Designing a nanobody against a GCN5-related N-acetyltransferase

This site asks a binder to satisfy two kinds of chemistry at once. Nonpolar side chains from the target's strands and a neighboring helix offer a surface to bury, while aspartates and arginines along that helix need polar partners if they are to give up their water. The target is a GCN5-related N-acetyltransferase from Tistrella mobilis, and the binder is a nanobody. All structures and changes in binding described here come from computation, and none from measurement.

Target sequence: MLAGRLDGRLVASVMAGHDGHRGWLYYVAVDPTCRQQGLGTDIVTAGEDWLRRHGVRKVLLMIRETNTAVKAFYEKVGYQAVPRVVMEKWVSGETGHTNEPA

Starting nanobody: QVQLVESGGGLVQAGGSLRLSCAASGFTVSKNAMRWYRQAPGKEREWVAAIYRSAGFTYYADSVKGRFTISRDNAKNTVYLQMNSLKPEDTAVYYCNVDIHIGPGGTEEYWGQGTQVTVSA

The predicted pose of the binder on its target:
């Protein structure tokens, strides 16, 4: 996890993972009380740089298809929407804590 | 046209300080992520520091944390690397770097020509 700080205060974070080939962003969080412009862009770019330093050349993420605001944000940052089927299986019993869409 | 010009390198004794400059043209420094890399003889180029656009988040390689500071002067469209407590291991050519988005899914990476830093024991 990478943290974005202004004057010691945590204002943004990103969780990233990789297998040395493909990278993923899992969460991007921005403090809703912080009005600094570009926090999301900055923390995503930092996450991408971290992945690149670990040998990743392509970065992936998932969003709900209907979330047009988040889609527009990532397009502005330089991402492209690509058609893919996401397949999931519960492997630990109850369905209590999945954060993945359909 | 995008250009990055590094300056401020030189010969310095261990424990000394240098300030590197990266003068940018063809884009706005405060609207892009700016990075310093270095390459020692016979080694791969390695990342040193980064400063990000609007919020100005800064990150450092572990080997330079607490000794180096990246900063920018938006009026001069210039990025700096203040290097303190220099060690012989810091000897390298230092490069300034930017990624510029050129359309959906694409970026173009630009590098300066580098400036030599030599730290004598």
């Amino acid at each position: 996890m990478l943290a974005g700080r202004l004057d010691g205060r945590l204002v943004a974070s990103v969780m990233a993972g990789h297998d040395g080939h493909r990278g993923w962003l899992y969460y991007v969080a921005v403090d809703p009380t912080c009005r600094q412009q570009g926090l999301g862009t900055d923390i995503v770019t930092a996450g991408e740089d971290w992945l690149r330093r670990h040998g990743v050349r392509k970065v992936l993420l998932m969003i709900r298809e209907t979330n047009t605001a988040v889609k527009a944000f990532y397009e502005k940052v330089g991402y492209q929407a690509v058609p893919r089927v996401v397949m999931e299986k519960w492997v630990s019993g109850e369905t209590g804590h999945t954060n993945e869409p359909a | 046209q995008v250009q990055l010009v590094e300056s401020g390198g030189g010969l310095v004794q261990a424990g000394g300080s240098l300030r590197l400059s990266c003068a940018a043209s063809g884009f706005t420094v405060s609207k892009n992520a700016m990075r310093w890399y270095r390459q020692a003889p016979g080694k791969e180029r390695e990342w040193v520091a980064a400063i990000y656009r609007s919020a100005g988040f800064t990150y450092y390689a572990d080997s330079v944390k607490g000794r180096f500071t990246i900063s920018r002067d938006n009026a001069k469209n210039t990025v700096y690397l203040q290097m303190n407590s220099l060690k012989p291991e810091d000897t390298a050519v230092y490069y300034c770097n930017v990624d510029i988005h050129i359309g959906p899914g694409g970026t173009e990476e630009y590098w300066g020509q580098g400036t030599q830093v030599t730290v004598s024991a």

Numbering runs sequentially along each chain and follows no antibody scheme. Initially, the binder's CDR2 lies against the strands and the helix bearing target Asp42, CDR1 reaches target Asp49, and CDR3 meets target Arg52, Gly78 and Gln80. Every substitution is in the binder, and each variant is built from and compared with the current lead, the best design so far.

Changing serine 54 to threonine in CDR2 raises predicted affinity sharply. Serine makes backbone hydrogen bonds with target Gln36 and Asp42. Threonine keeps the one to Asp42, adds a side-chain hydrogen bond to it, and packs against target Leu6 and Leu39. Its pairing of methyl and hydroxyl probably suits this border between nonpolar and acidic surface, outweighing the lost Gln36 bond and some lost neighboring contacts. This variant becomes the current lead.

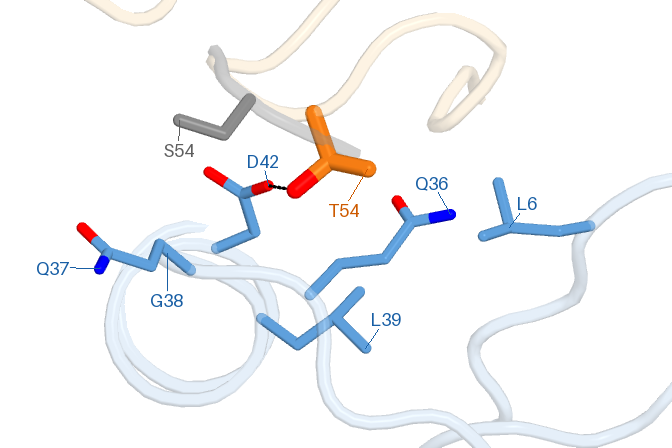
Serine 54 to threonine near target Leu6, Leu39 and Asp42, with the old side chain gray, the new one orange and target residues blue. In every panel, a dashed line is a polar contact in that particular model; only those that persist from model to model count as bonds in the text.

Replacing glycine 56 with glutamate, also in CDR2, is computed to be unfavorable. Glycine only grazes target Arg5 and Leu6. Glutamate packs on Leu6 but forms no salt bridge with Arg5, so it may leave an unpaired charge beside nonpolar surface. Binder Thr54 also loses its contact with Leu6.

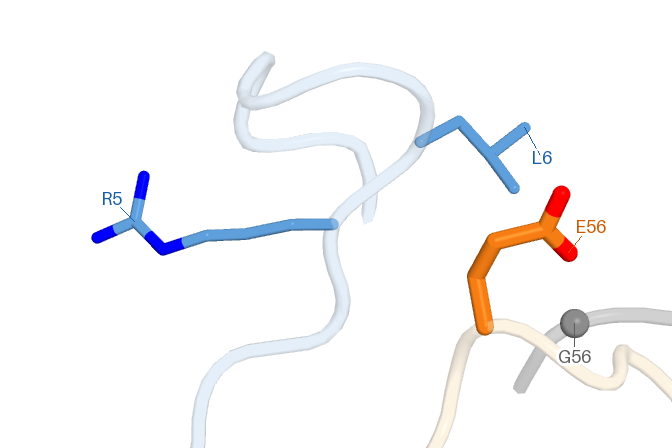
Glycine 56 to glutamate, with target Arg5 and Leu6.

The variant taking arginine 35 to tyrosine in CDR1 scores below the current lead. Tyrosine still packs on target Asp49 and hydrogen-bonds to it, but arginine's salt bridge is gone, as are CDR3's bonds from Gly105 to target Gly78 and from Glu109 to target Arg52. Pairing with Asp49 appears to be worth keeping a positive charge near Arg52.

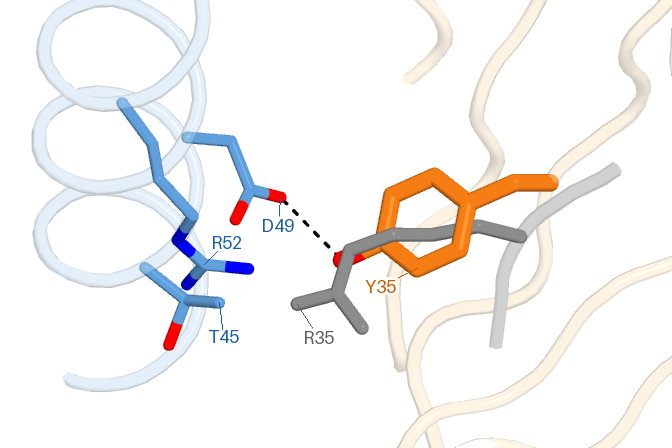
Arginine 35 to tyrosine, with target Thr45, Asp49 and Arg52.

With phenylalanine 57 changed to tyrosine in CDR2, predicted affinity falls steeply. Phenylalanine nestles among target Gly4, Leu6, Leu39, Asp42 and Ile43, between strand and helix. The variant cannot be placed reliably, so its contacts are unknown, but this largely nonpolar pocket may have neither room nor a partner for a hydroxyl.

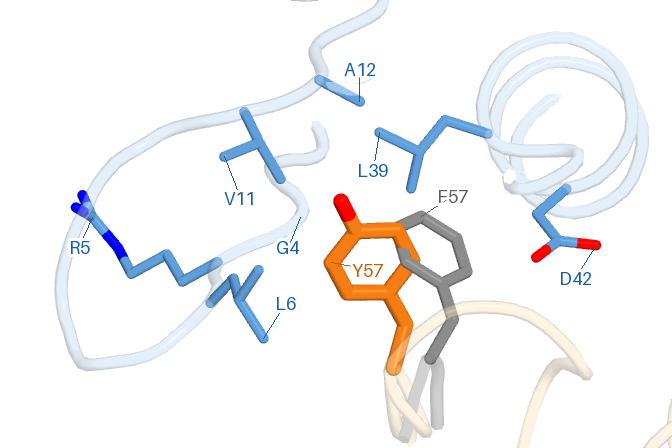
Phenylalanine 57 to tyrosine, with target Gly4, Leu6, Leu39 and Asp42 among the residues shown.

Substituting alanine 33 with phenylalanine in CDR1 is computed to be strongly unfavorable. Alanine just brushes target Thr45, and with the ring in its place no dependable binding mode emerges. Crowding against the helix is a plausible cause: light contact need not mean spare room.

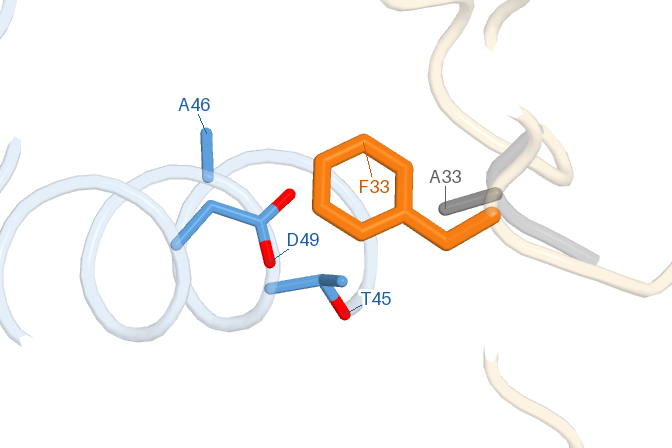
Alanine 33 to phenylalanine, laid onto the earlier design's pose, with target Thr45, Ala46 and Asp49.

Predicted affinity rises when glycine 56 goes to isoleucine. Where glycine hardly reaches the target, isoleucine packs on both Leu6 and Leu39. Binder Thr54 and Phe57 give up Leu6, but Thr54 gains target Gly38, and binder Tyr52 and Arg53 regain their packing on the helix. Covering both leucines with an uncharged side chain likely explains the contrast with glutamate. This is now the current lead.

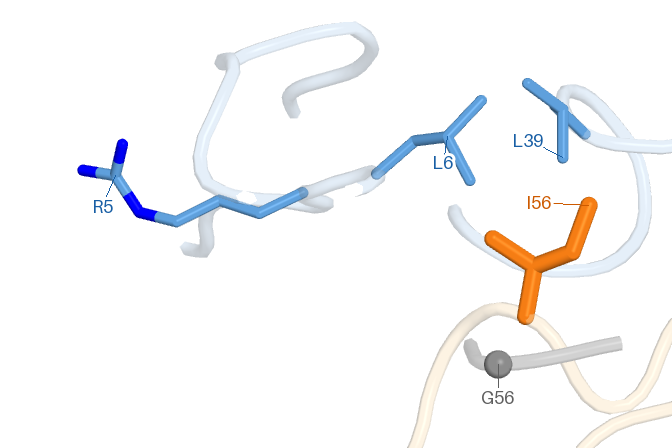
Glycine 56 to isoleucine, with target Arg5, Leu6 and Leu39.

Together, isoleucine 56 to valine and tyrosine 59 to isoleucine, both in CDR2, score far below the current lead. The shorter valine only skims target Leu6 and Leu39. Tyr59 packs on target Leu2 and Ala46 and hydrogen-bonds to the backbone of target Ala3, whereas isoleucine keeps just a faint touch on Ala46. Both positions lose contact, so the cost cannot be assigned to either alone.

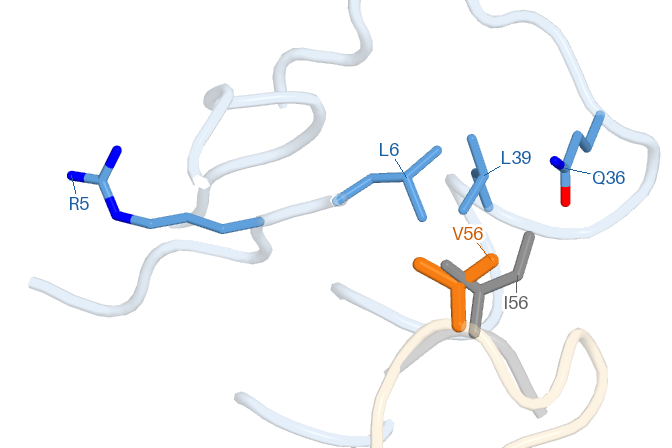
Isoleucine 56 to valine, with target Arg5, Leu6, Gln36 and Leu39.

Changing proline 104 to arginine in CDR3 leaves predicted affinity about the same. Proline rests against target Gln80, which arginine scarcely meets. That packing seems to contribute little, and proline stays.

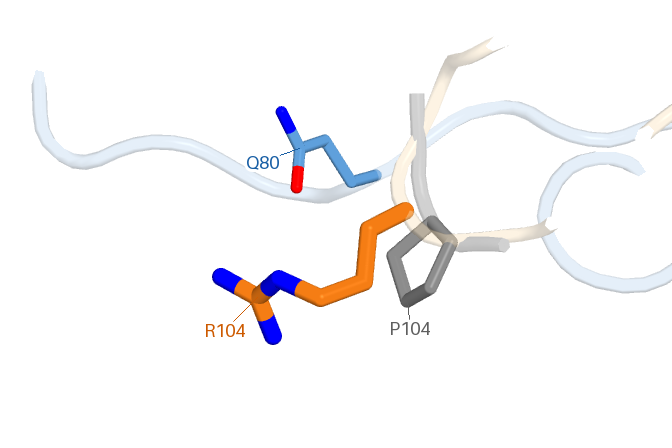
Proline 104 to arginine, with target Gln80.

On its own, tyrosine 59 to methionine is computed to be unfavorable. Methionine lies only loosely against target Ala3 and Ala46, giving up the ring's packing and the hydrogen bond to the strand backbone. Binder Phe57 also loses target Arg5. A flexible nonpolar chain apparently cannot replace a ring tipped with a hydroxyl here.

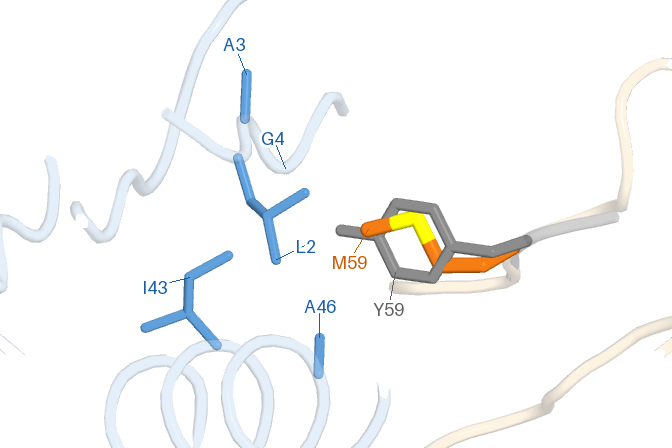
Tyrosine 59 to methionine, with target Leu2, Ala3, Gly4, Ile43 and Ala46.

Trimming arginine 53 to alanine in CDR2 scores level with the current lead. Packing on target Thr41 disappears, but the backbone hydrogen bond to target Asp42 survives, suggesting that the main chain does the useful work. Arginine is retained.

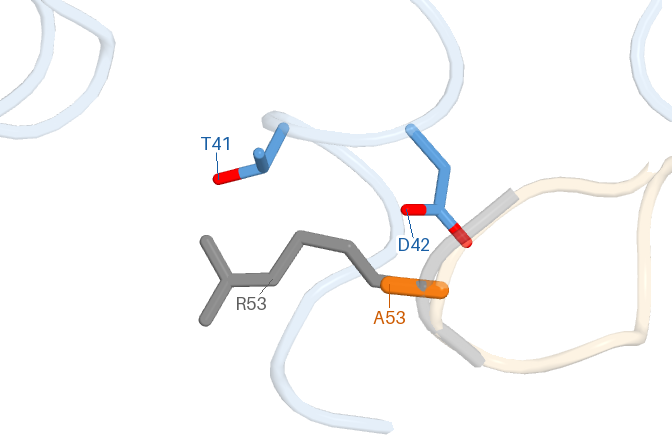
Arginine 53 to alanine, with target Thr41 and Asp42.

Going from isoleucine 56 to leucine lowers predicted affinity. Leucine packs on target Leu6 but no longer on Leu39, and binder Arg35 and Phe57 lose some packing too. Since the two side chains are isomers, shape is the likely reason: branching next to the backbone may help isoleucine reach both leucines.

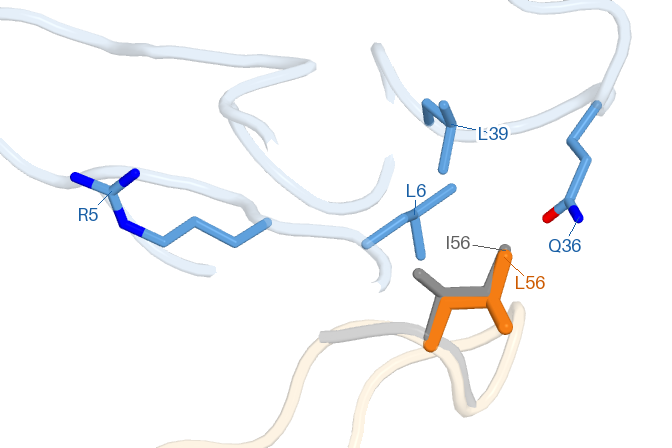
Isoleucine 56 to leucine, with target Arg5, Leu6, Gln36 and Leu39.

Taking proline 104 to glutamate is computed to be roughly neutral. Packing on target Gln80 gives way to a backbone hydrogen bond with it, apparently an even trade, and the substitution is not kept.

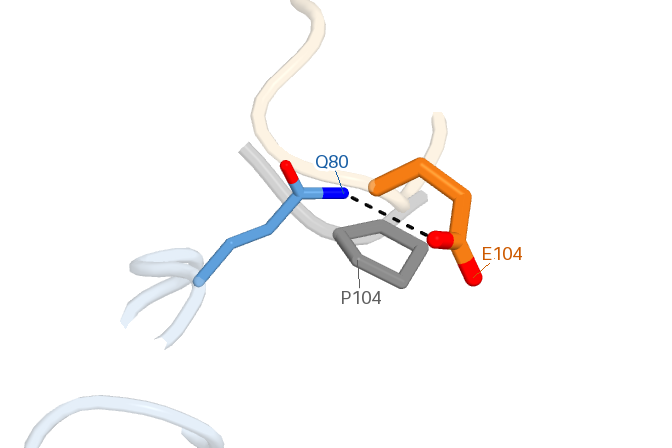
Proline 104 to glutamate, with target Gln80.

The CDR3 pair aspartate 99 to tyrosine and histidine 101 to leucine scores above the current lead. Aspartate forms a salt bridge with target Arg52 but sits near the like-charged target Asp49. Tyrosine avoids that repulsion while packing on Arg52 and hydrogen-bonding to it, although binder Glu109 loses its own salt bridge there. Leucine packs on target Gly78, as histidine does. Either substitution could supply the gain, and both pass into the new current lead.

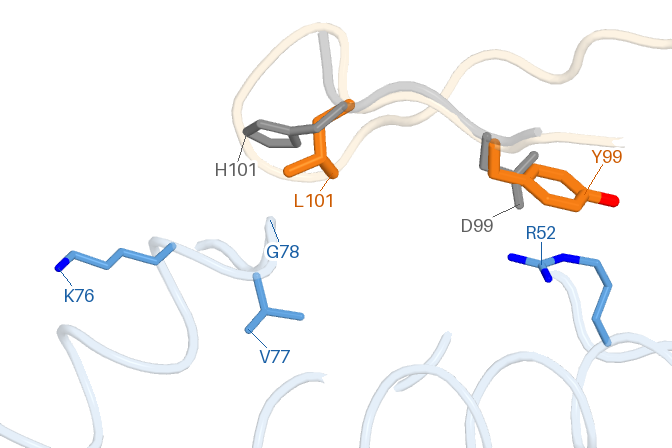
Histidine 101 to leucine and aspartate 99 to tyrosine, with target Arg52, Lys76, Val77 and Gly78.

In this background, proline 104 to arginine again makes no clear difference to predicted affinity. Arginine now exchanges proline's packing for a backbone hydrogen bond with target Gln80. The position seems indifferent to charge, and proline remains.

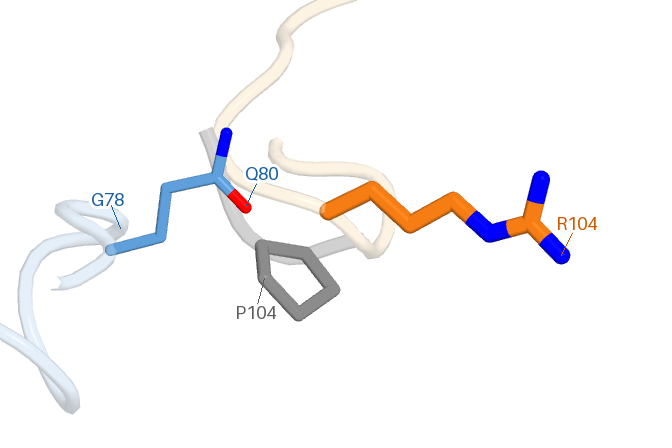
Proline 104 to arginine, with target Gly78 and Gln80.

Combining alanine 33 to serine with tyrosine 99 to aspartate is computed to be unfavorable. Serine, like alanine, only brushes target Thr45. Aspartate restores both the salt bridge to target Arg52 and the repulsion near target Asp49, at the expense of tyrosine's packing and hydrogen bond. This fits a preference for Tyr99, though serine may share the cost.

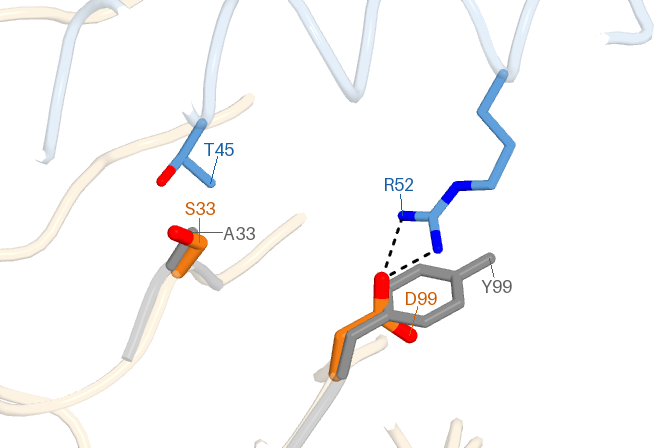
Tyrosine 99 to aspartate and alanine 33 to serine, with target Thr45 and Arg52.

Predicted affinity holds steady when glycine 103 in CDR3 becomes arginine. Glycine grazes target Gly78, while arginine finds no lasting partner and probably faces solvent. The current lead is unchanged.

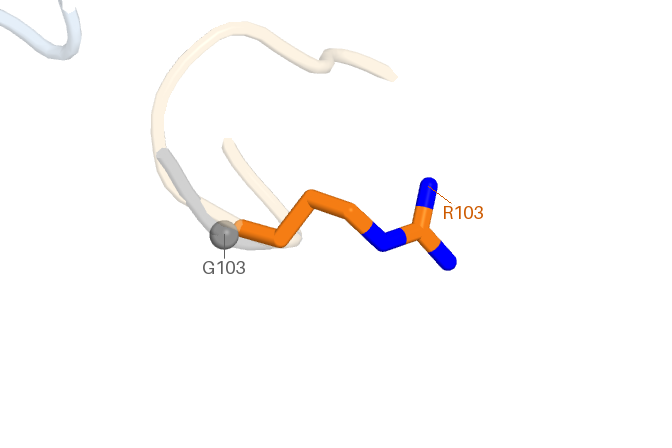
Glycine 103 to arginine, with no target residue close enough to draw.

With tyrosine 52 changed to asparagine in CDR2 and glycine 105 to tyrosine in CDR3, predicted affinity drops sharply. Tyr52 lies along target Asp42, Thr45, Ala46 and Asp49 and hydrogen-bonds to Asp49, while Gly105 makes a main-chain hydrogen bond with target Gly78. The variant yields no trustworthy complex. Losing the ring, distorting the loop, or both could be responsible.

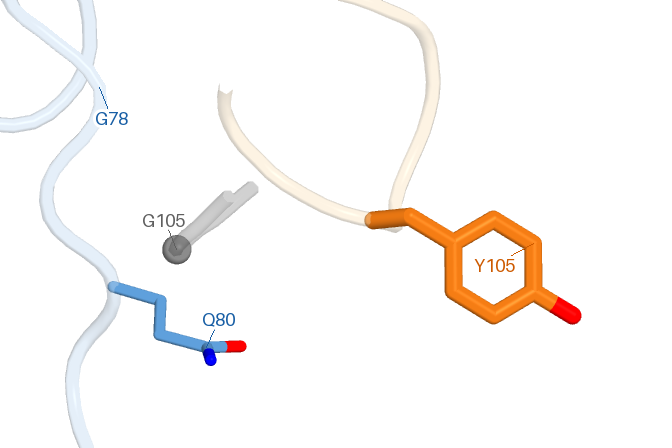
Glycine 105 to tyrosine, laid onto the earlier design's pose, with target Gly78 and Gln80.

The best design overall carries serine 54 to threonine, glycine 56 to isoleucine, aspartate 99 to tyrosine and histidine 101 to leucine. It scores far above the starting nanobody, and its interface is predicted with confidence.

Final nanobody: QVQLVESGGGLVQAGGSLRLSCAASGFTVSKNAMRWYRQAPGKEREWVAAIYRTAIFTYYADSVKGRFTISRDNAKNTVYLQMNSLKPEDTAVYYCNVYILIGPGGTEEYWGQGTQVTVSA

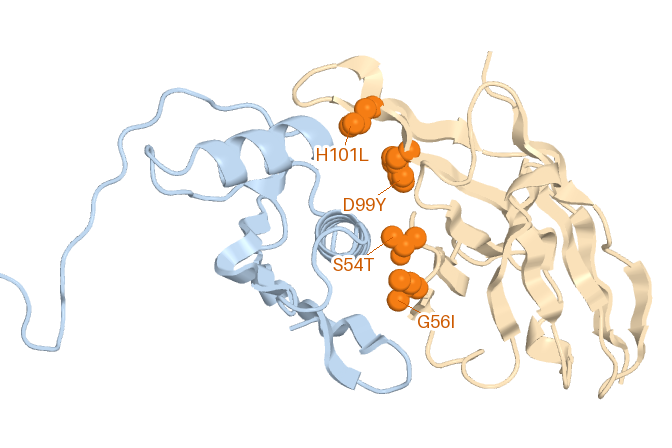
The final complex, with the target pale blue, the binder pale orange and side chains that differ from the start as orange spheres.

The predictions favor a binder whose CDR2 closely fits the seam between the target's strands and helix. That means threonine at 54 to hydrogen-bond with target Asp42, isoleucine at 56 to span target Leu6 and Leu39, phenylalanine at 57 in the nonpolar pocket, and tyrosine at 59 to reach the backbone of target Ala3. Farther along the helix, they favor arginine at 35 paired with target Asp49. Binder Tyr52 on the helix, Tyr99 against target Arg52, and Leu101 and Gly105 beside target Gly78 also belong to the preferred interface, though each was varied only alongside another substitution.

Binder positions 53, 103 and 104 tolerate the changes tried and show no clear gain from them. The predictions argue against a large ring at 33, a hydroxyl on the ring at 57, glutamate or leucine in place of Ile56, and giving up either the salt bridge at 35 or the tyrosine at 59.